# Editing a minibinder against an XRE family regulator

The target is an XRE family transcriptional regulator from the Patescibacteria group, possibly a single domain of it.

Target sequence: MKNKIQHKRYDIEKIKKLPRFDDILAEKLKDSEFKKRHLLAVRRLNLAQKIIEEREKTRMTQSAFAKELKTSQSFIARVESGNQNITVDVLMRMADVLSREQRRTVVFGISGTKKC

Starting minibinder, 64 residues: MDRELFDILVFVAVGGPLSREEYAARAERAEALLERAEREGKISPSNARFVRRVIRRLRSKARS

This is the structural model for those sequences.
Amino acid sequence: MKNKIQHKRYDIEKIKKLPRFDDILAEKLKDSEFKKRHLLAVRRLNLAQKIIEEREKTRMTQSAFAKELKTSQSFIARVESGNQNITVDVLMRMADVLSREQRRTVVFGISGTKKC
Amino acid sequence: MDRELFDILVFVAVGGPLSREEYAARAERAEALLERAEREGKISPSNARFVRRVIRRLRSKARS
Repeated sequence: MKNKIQHKRYDIEKIKKLPRFDDILAEKLKDSEFKKRHLLAVRRLNLAQKIIEEREKTRMTQSAFAKELKTSQSFIARVESGNQNITVDVLMRMADVLSREQRRTVVFGISGTKKC
Repeated sequence: MDRELFDILVFVAVGGPLSREEYAARAERAEALLERAEREGKISPSNARFVRRVIRRLRSKARS
């Protein structure tokens, strides 16, 4: 039989014995290099989700939004999946297009690490 | 977005190897959370598509 898991997805007994995901994440966050990457990923995902939501409020497709920004659809897709570094100038242009299309001020916030 | 779902998405983005069983468990949990969010009207269609892409990535890793 080829290793095609028709209705036996995975080893169920191993799944039941897995540590809780919260515990796995807490252990990994003890490593400072992982913590730095995790923080960056959190920030990128938050920004990506805000961009998706604001674009959807305008009813623009990714392609239409890319056209307004004079960039490619693939660039917008990468931004919205959290896989693209965005310059400040690009982010400002996104805010301008989104604000104009919605007739309101769109604000993108970036949270710093609190250190008191 | 549901906090647990968000944490799963972030963890996938960071990477780091997991067992096949862990990838499968994360995929199943993320799908359940997504379906609940859809039933409750708490997720936009574009965000739901993004989450499904991540779930497919988790399932692919669980099979490799």

The site is mostly helical. Binder helix 1 lies against a largely hydrophobic surface that includes target Phe21, Phe34, Val42 and Leu45. Helix 2 meets the target around Ile15 and Leu18, while helix 3 reaches target Glu56 and Ser81.

Structures and effects on binding alike come from computational predictions, and nothing here is measured. Each trial edits the best design so far, called the reference, and is compared with it.

## Helix 2 and the flanking helices

Trial 1 makes Ala25→Leu in binder helix 2, where alanine only grazes target Ile15 and Leu18. The variant is expected to be a much weaker binder and is dropped. It has no reliable pose, so contacts cannot explain the loss.

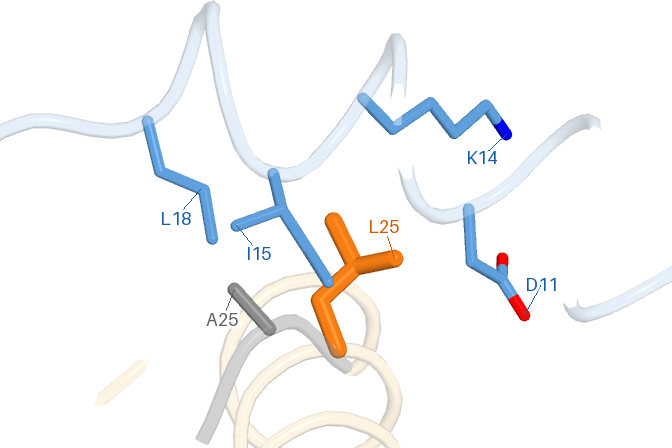
Ala25→Leu near target Lys14, Ile15 and Leu18, with the old side chain gray, the new one orange and target residues blue. Dashes in these pictures mark polar contacts in a single prediction; the text counts only contacts that most of the models share.

Trial 2 makes Arg59→Pro in helix 3, at a position with no lasting target contact. A much weaker binder is expected, and its placement is uncertain. Proline lacks the backbone NH that helices use for hydrogen bonding, so it may damage the binder's own fold.

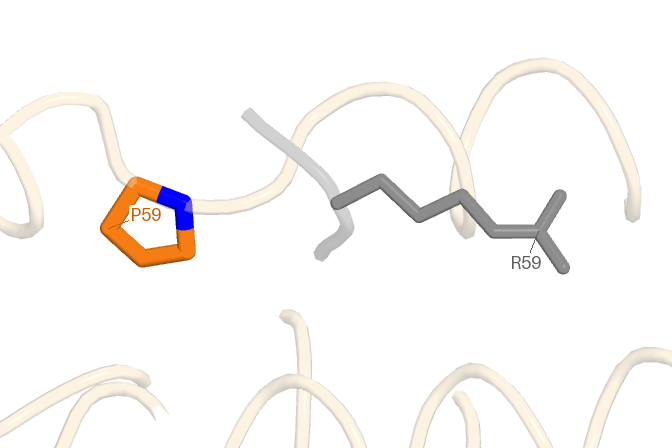
Arg59→Pro, with the variant laid onto the reference pose and no target residue near enough to draw.

In trial 3, Ile8→Phe replaces a helix 1 residue that rests against target Phe21. This design is expected to be a weaker binder. No dependable pose emerges; the ring may be too bulky for the space isoleucine fills.

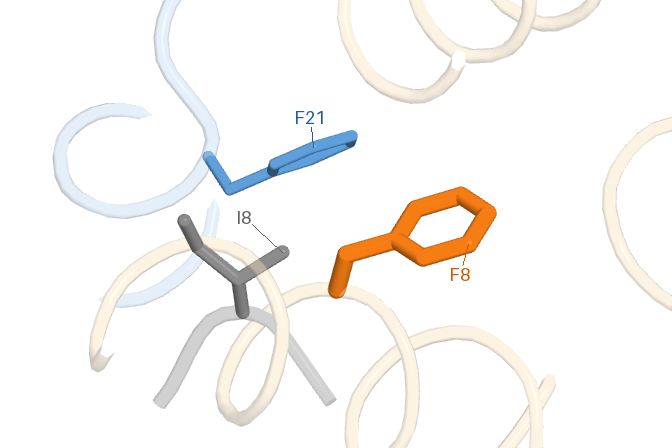
Ile8→Phe beside target Phe21.

Trial 4 combines Ala24→Ser and Arg26→Leu in helix 2, where alanine touches target Tyr10 and arginine lies against target Phe21. The pair is expected to give a weaker binder. Leu26 keeps the Phe21 contact, but Ser24 has no steady partner and the pose shifts. Binder Glu28 gains a salt bridge to target Lys14, while binder Glu21 leaves target Asp11 and Lys14. This trial cannot separate the two edits.

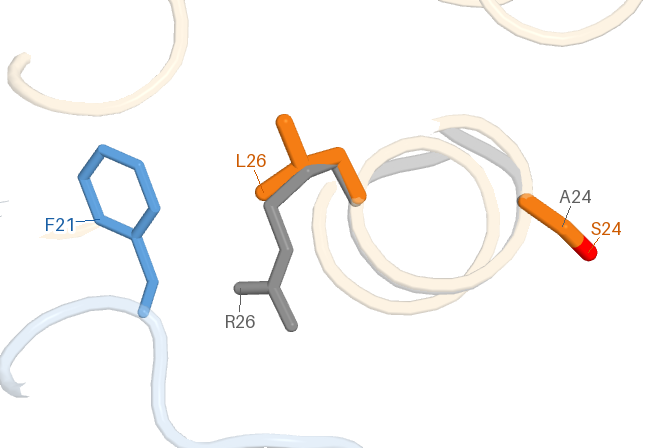
Ala24→Ser and Arg26→Leu with target Phe21, the old binder laid onto the new pose.

## The binder's loops

Trial 5 pairs Met1→Phe with Ser44→Pro. The methionine touches target Gln49, and the serine hydrogen-bonds to target Glu56. The result is expected to be a much weaker binder, with no trustworthy pose. Losing the serine hydroxyl is a plausible cause, though the new ring could also contribute.

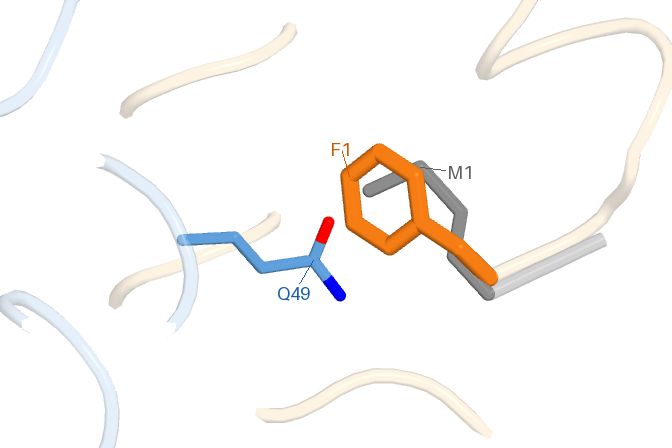
Met1→Phe beside target Gln49.

## Along target Tyr10 to Phe21

Trial 6 makes Ala24→Met, where the binder's methyl group meets target Tyr10. The expectation is a much weaker binder, and the complex cannot be placed reliably. A long side chain may not fit at such a close approach.

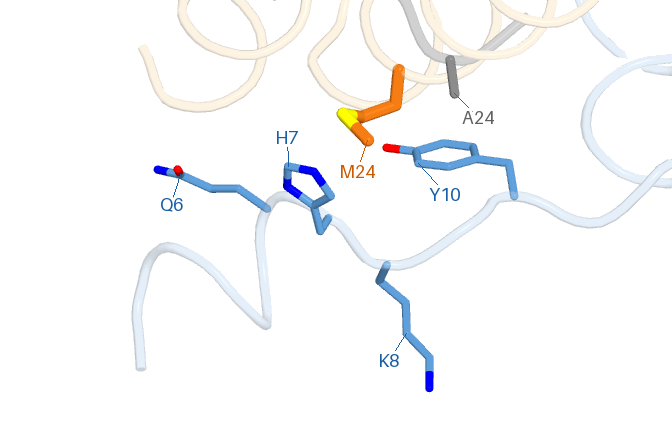
Ala24→Met near target Gln6, His7, Lys8 and Tyr10.

In trial 7, Glu21→Ala shortens a binder side chain lying against target Asp11, Lys14 and Ile15. It is expected to yield a much weaker binder. The pose is unresolved, but glutamate's reach and its charge near the lysine may help position helix 2.

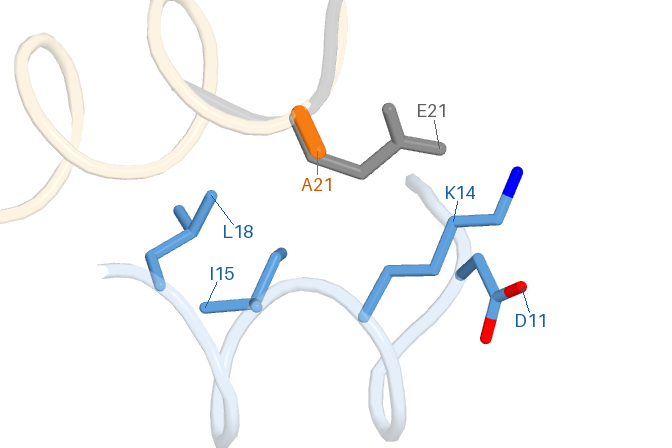
Glu21→Ala laid onto the reference pose, with target Asp11, Lys14, Ile15 and Leu18.

Trial 8 tests Arg26→Leu alone, at the contact with target Phe21. The design is expected to be a weaker binder, so this edit is unfavorable even without Ser24. Leucine still touches the ring, yet the pose shifts again and binder Glu21 loses target Asp11, Lys14 and Ile15. Arginine seems to help hold the helix in register.

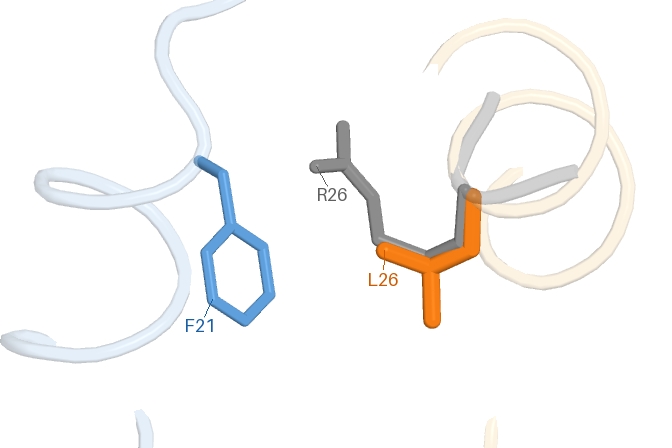
Arg26→Leu beside target Phe21, the old binder laid onto the new pose.

## The hydrophobic face and its borders

Trial 9 makes Val10→Ala in helix 1, where valine nestles among target His38, Ala41 and Val42. A weaker binder is expected. Alanine reaches only Val42, which suggests that the branched side chain fills useful space.

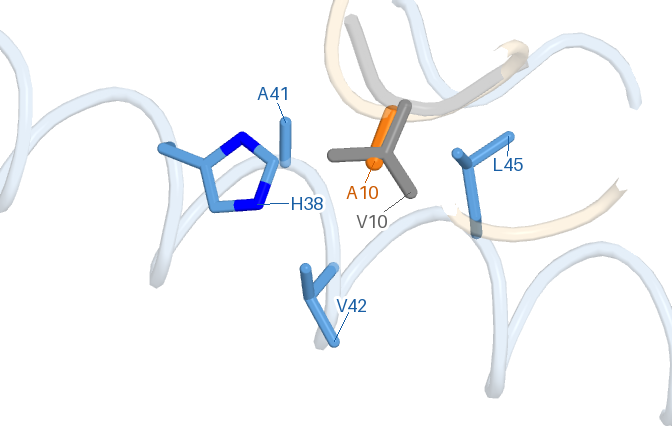
Val10→Ala among target His38, Ala41, Val42 and Leu45.

Trial 10 joins Glu22→Tyr with Ala25→Ile. The glutamate lies on target Leu18 and Ile24, and the alanine skims target Ile15 and Leu18. Together the edits are expected to make a weaker binder. Tyr22 retains the old partners and Ile25 makes fuller contact, but binder Ile8, Val10 and Phe11 lose target Phe21, Ala41 and Phe34, respectively. Added bulk on helix 2 may come at the expense of helix 1.

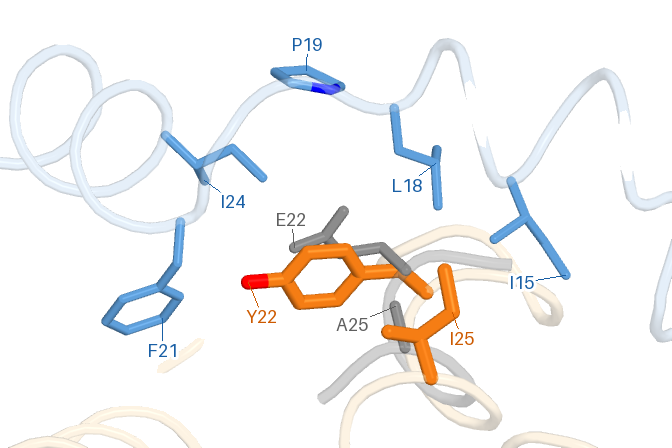
Glu22→Tyr and Ala25→Ile with target Ile15, Leu18, Pro19, Phe21 and Ile24.

Trial 11 makes Phe6→Glu and Phe11→Trp. The first ring covers target Val42, Leu45 and Asn46, and the second meets target Phe21, Lys28 and Phe34. This variant is expected to be a much weaker binder and finds no convincing pose. A charge on a nonpolar patch, an oversized ring, or both could be responsible.

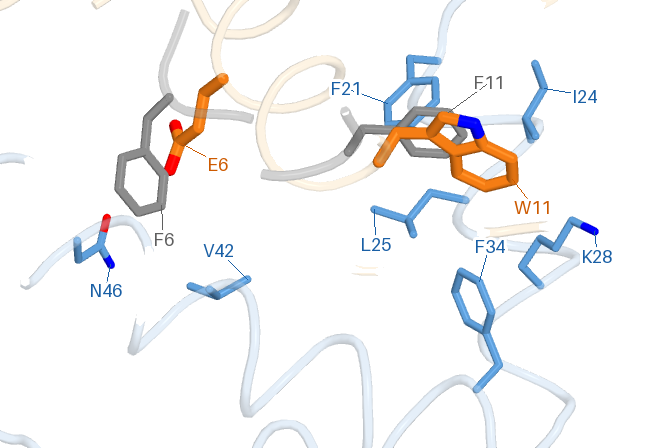
Phe6→Glu and Phe11→Trp with target residues including Phe21, Lys28, Phe34, Val42 and Asn46.

In trial 12, Leu9→Met alters a contact with target Leu45, and Ala62→Trp alters one between helix 3 and target Tyr10. The expected result is a much weaker binder, again without a reliable placement. Tryptophan may crowd the tyrosine, but its effect is not isolated. The starting design remains the reference.

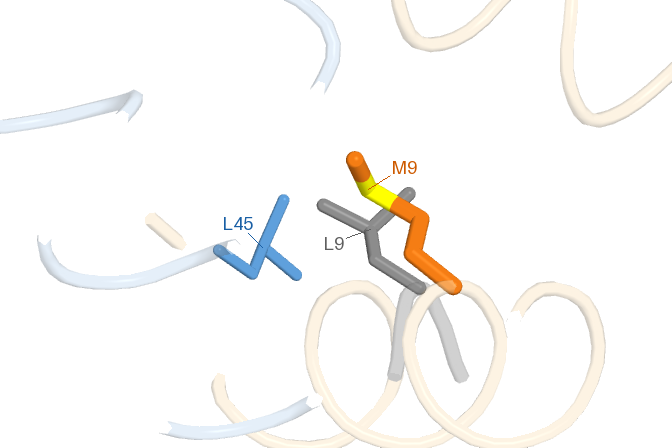
Leu9→Met beside target Leu45.

## Around target Leu45 and Ser81

Trial 13 combines Ala13→Arg in helix 1 with Asn47→Lys in helix 3. The alanine scarcely reaches target Ala41, and the asparagine brushes target Gln49, Ile52 and Glu53. The design is expected to be a stronger binder and becomes the reference. Arg13 hydrogen-bonds to target Asn83 and the backbone of target Ser81, while Lys47 lies along target Gln49 and Glu53. Both long side chains appear to reach polar partners that the short ones could not engage, though neither can take sole credit.

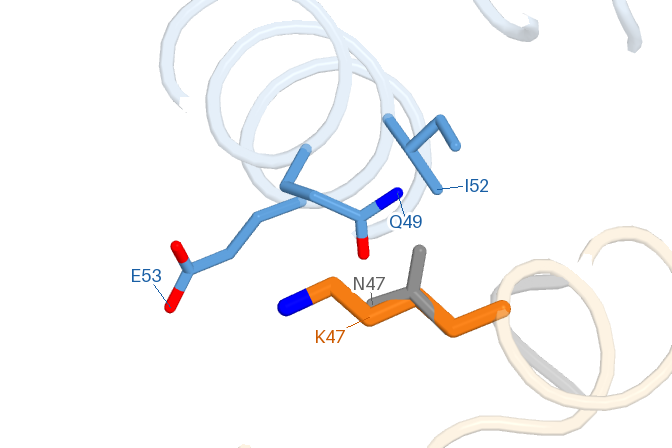
Asn47→Lys with target Gln49, Ile52 and Glu53.

Trial 14 makes Ala25→Leu and Phe50→Val. The alanine lightly touches target Ile15 and Leu18, and the helix 3 phenylalanine sits against target Leu45 and Ser81. A stronger binder is expected, and both edits carry forward. Leu25 settles on target Leu18, and Val50 keeps only Ser81. Binder Ser46 gains a hydrogen bond to target Arg55 and binder Lys47 reaches target Ile52, while helix 2 gives up contacts with target Arg9, Tyr10 and Asp11.

Ala25→Leu alone is strongly disfavored in trial 1, so its effect probably depends on context. The smaller Val50, or the Arg13 and Lys47 already present, may let the binder accommodate it.

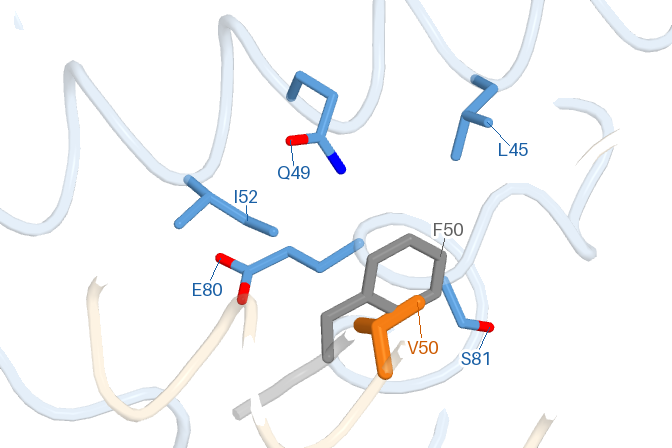
Phe50→Val with target Leu45, Gln49, Ile52, Glu80 and Ser81.

Trial 15 pairs Leu9→Glu with Glu21→Thr. The leucine rests on target Leu45, while the glutamate now just grazes target Leu18. The variant is expected to be a much weaker binder and is set aside. Glu9 hardly meets Leu45, Thr21 has no steady contact, and helix 3 loses contacts with target Gln49 and Ser81. Placing a carboxylate by a hydrophobic residue is a likely cost, although the loss of Glu21 may matter too, as in trial 7.

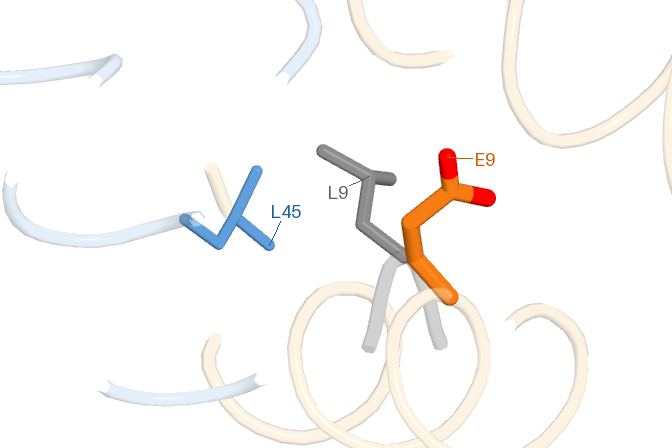
Leu9→Glu beside target Leu45.

## The loop after helix 1

Trial 16 makes Gly16→Pro, where glycine makes only glancing contact with target Lys28 and Phe34. This is expected to be a stronger binder, and the edit is kept. Pro16 fits against target Ile24 and Lys28. Binder Phe11 trades target Lys28 and Phe34 for Ile24 and Leu25, binder Arg13 gains target Leu45, and binder Val10 loses target His38. Proline probably adds nonpolar contact while stiffening the loop.

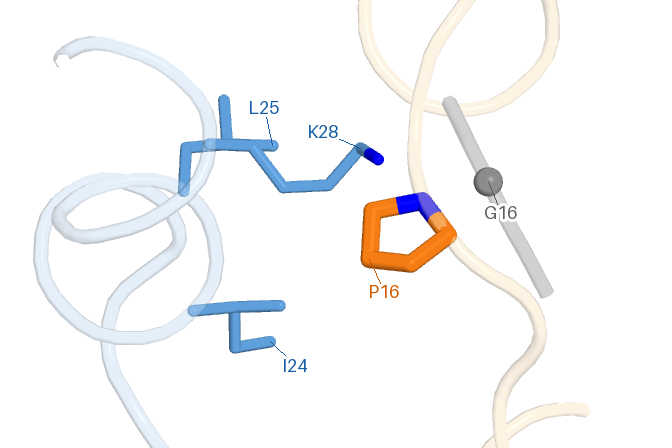
Gly16→Pro with target Ile24, Leu25 and Lys28.

## The whole interface

The best design comes from trial 16 and carries Ala13→Arg, Gly16→Pro, Ala25→Leu, Asn47→Lys and Phe50→Val. It is expected to be a much stronger binder than the start, and its interface is predicted with confidence.

Final sequence: MDRELFDILVFVRVGPPLSREEYALRAERAEALLERAEREGKISPSKARVVRRVIRRLRSKARS

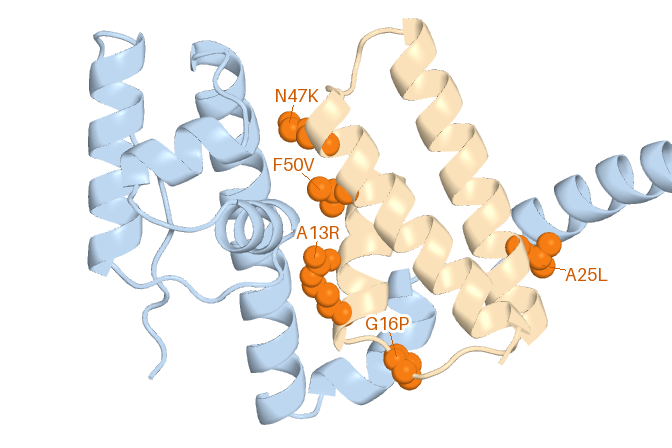
The final complex, with the target pale blue, the binder pale orange and side chains that differ from the start as orange spheres.

The predictions favor a hydrophobic face on binder helix 1, with Phe6, Leu9 and Val10 around target Val42 and Leu45, and Ile8 and Phe11 on target Phe21. Binder Pro16 extends this face toward target Ile24 and Lys28.

Around that core, they favor polar side chains. Binder Arg13 reaches the target's Ser81 to Asn83 segment, binder Lys47 forms a salt bridge with target Glu53, and binder Ser44 and Ser46 hydrogen-bond to target Glu56. Helix 2 does best with alanine at position 24, Glu21 paired with target Lys14, and Arg26 lying on target Phe21 while hydrogen-bonding to the backbone of target Pro19. Binder Leu25 is supported only alongside Val50, Arg13 and Lys47.

The predictions argue against proline within helix 3, extra bulk at binder positions 8 and 24, trimming Val10 or Glu21, and leucine at position 26. Acidic residues at binder positions 6 and 9 also look unfavorable, though that evidence comes only from paired edits.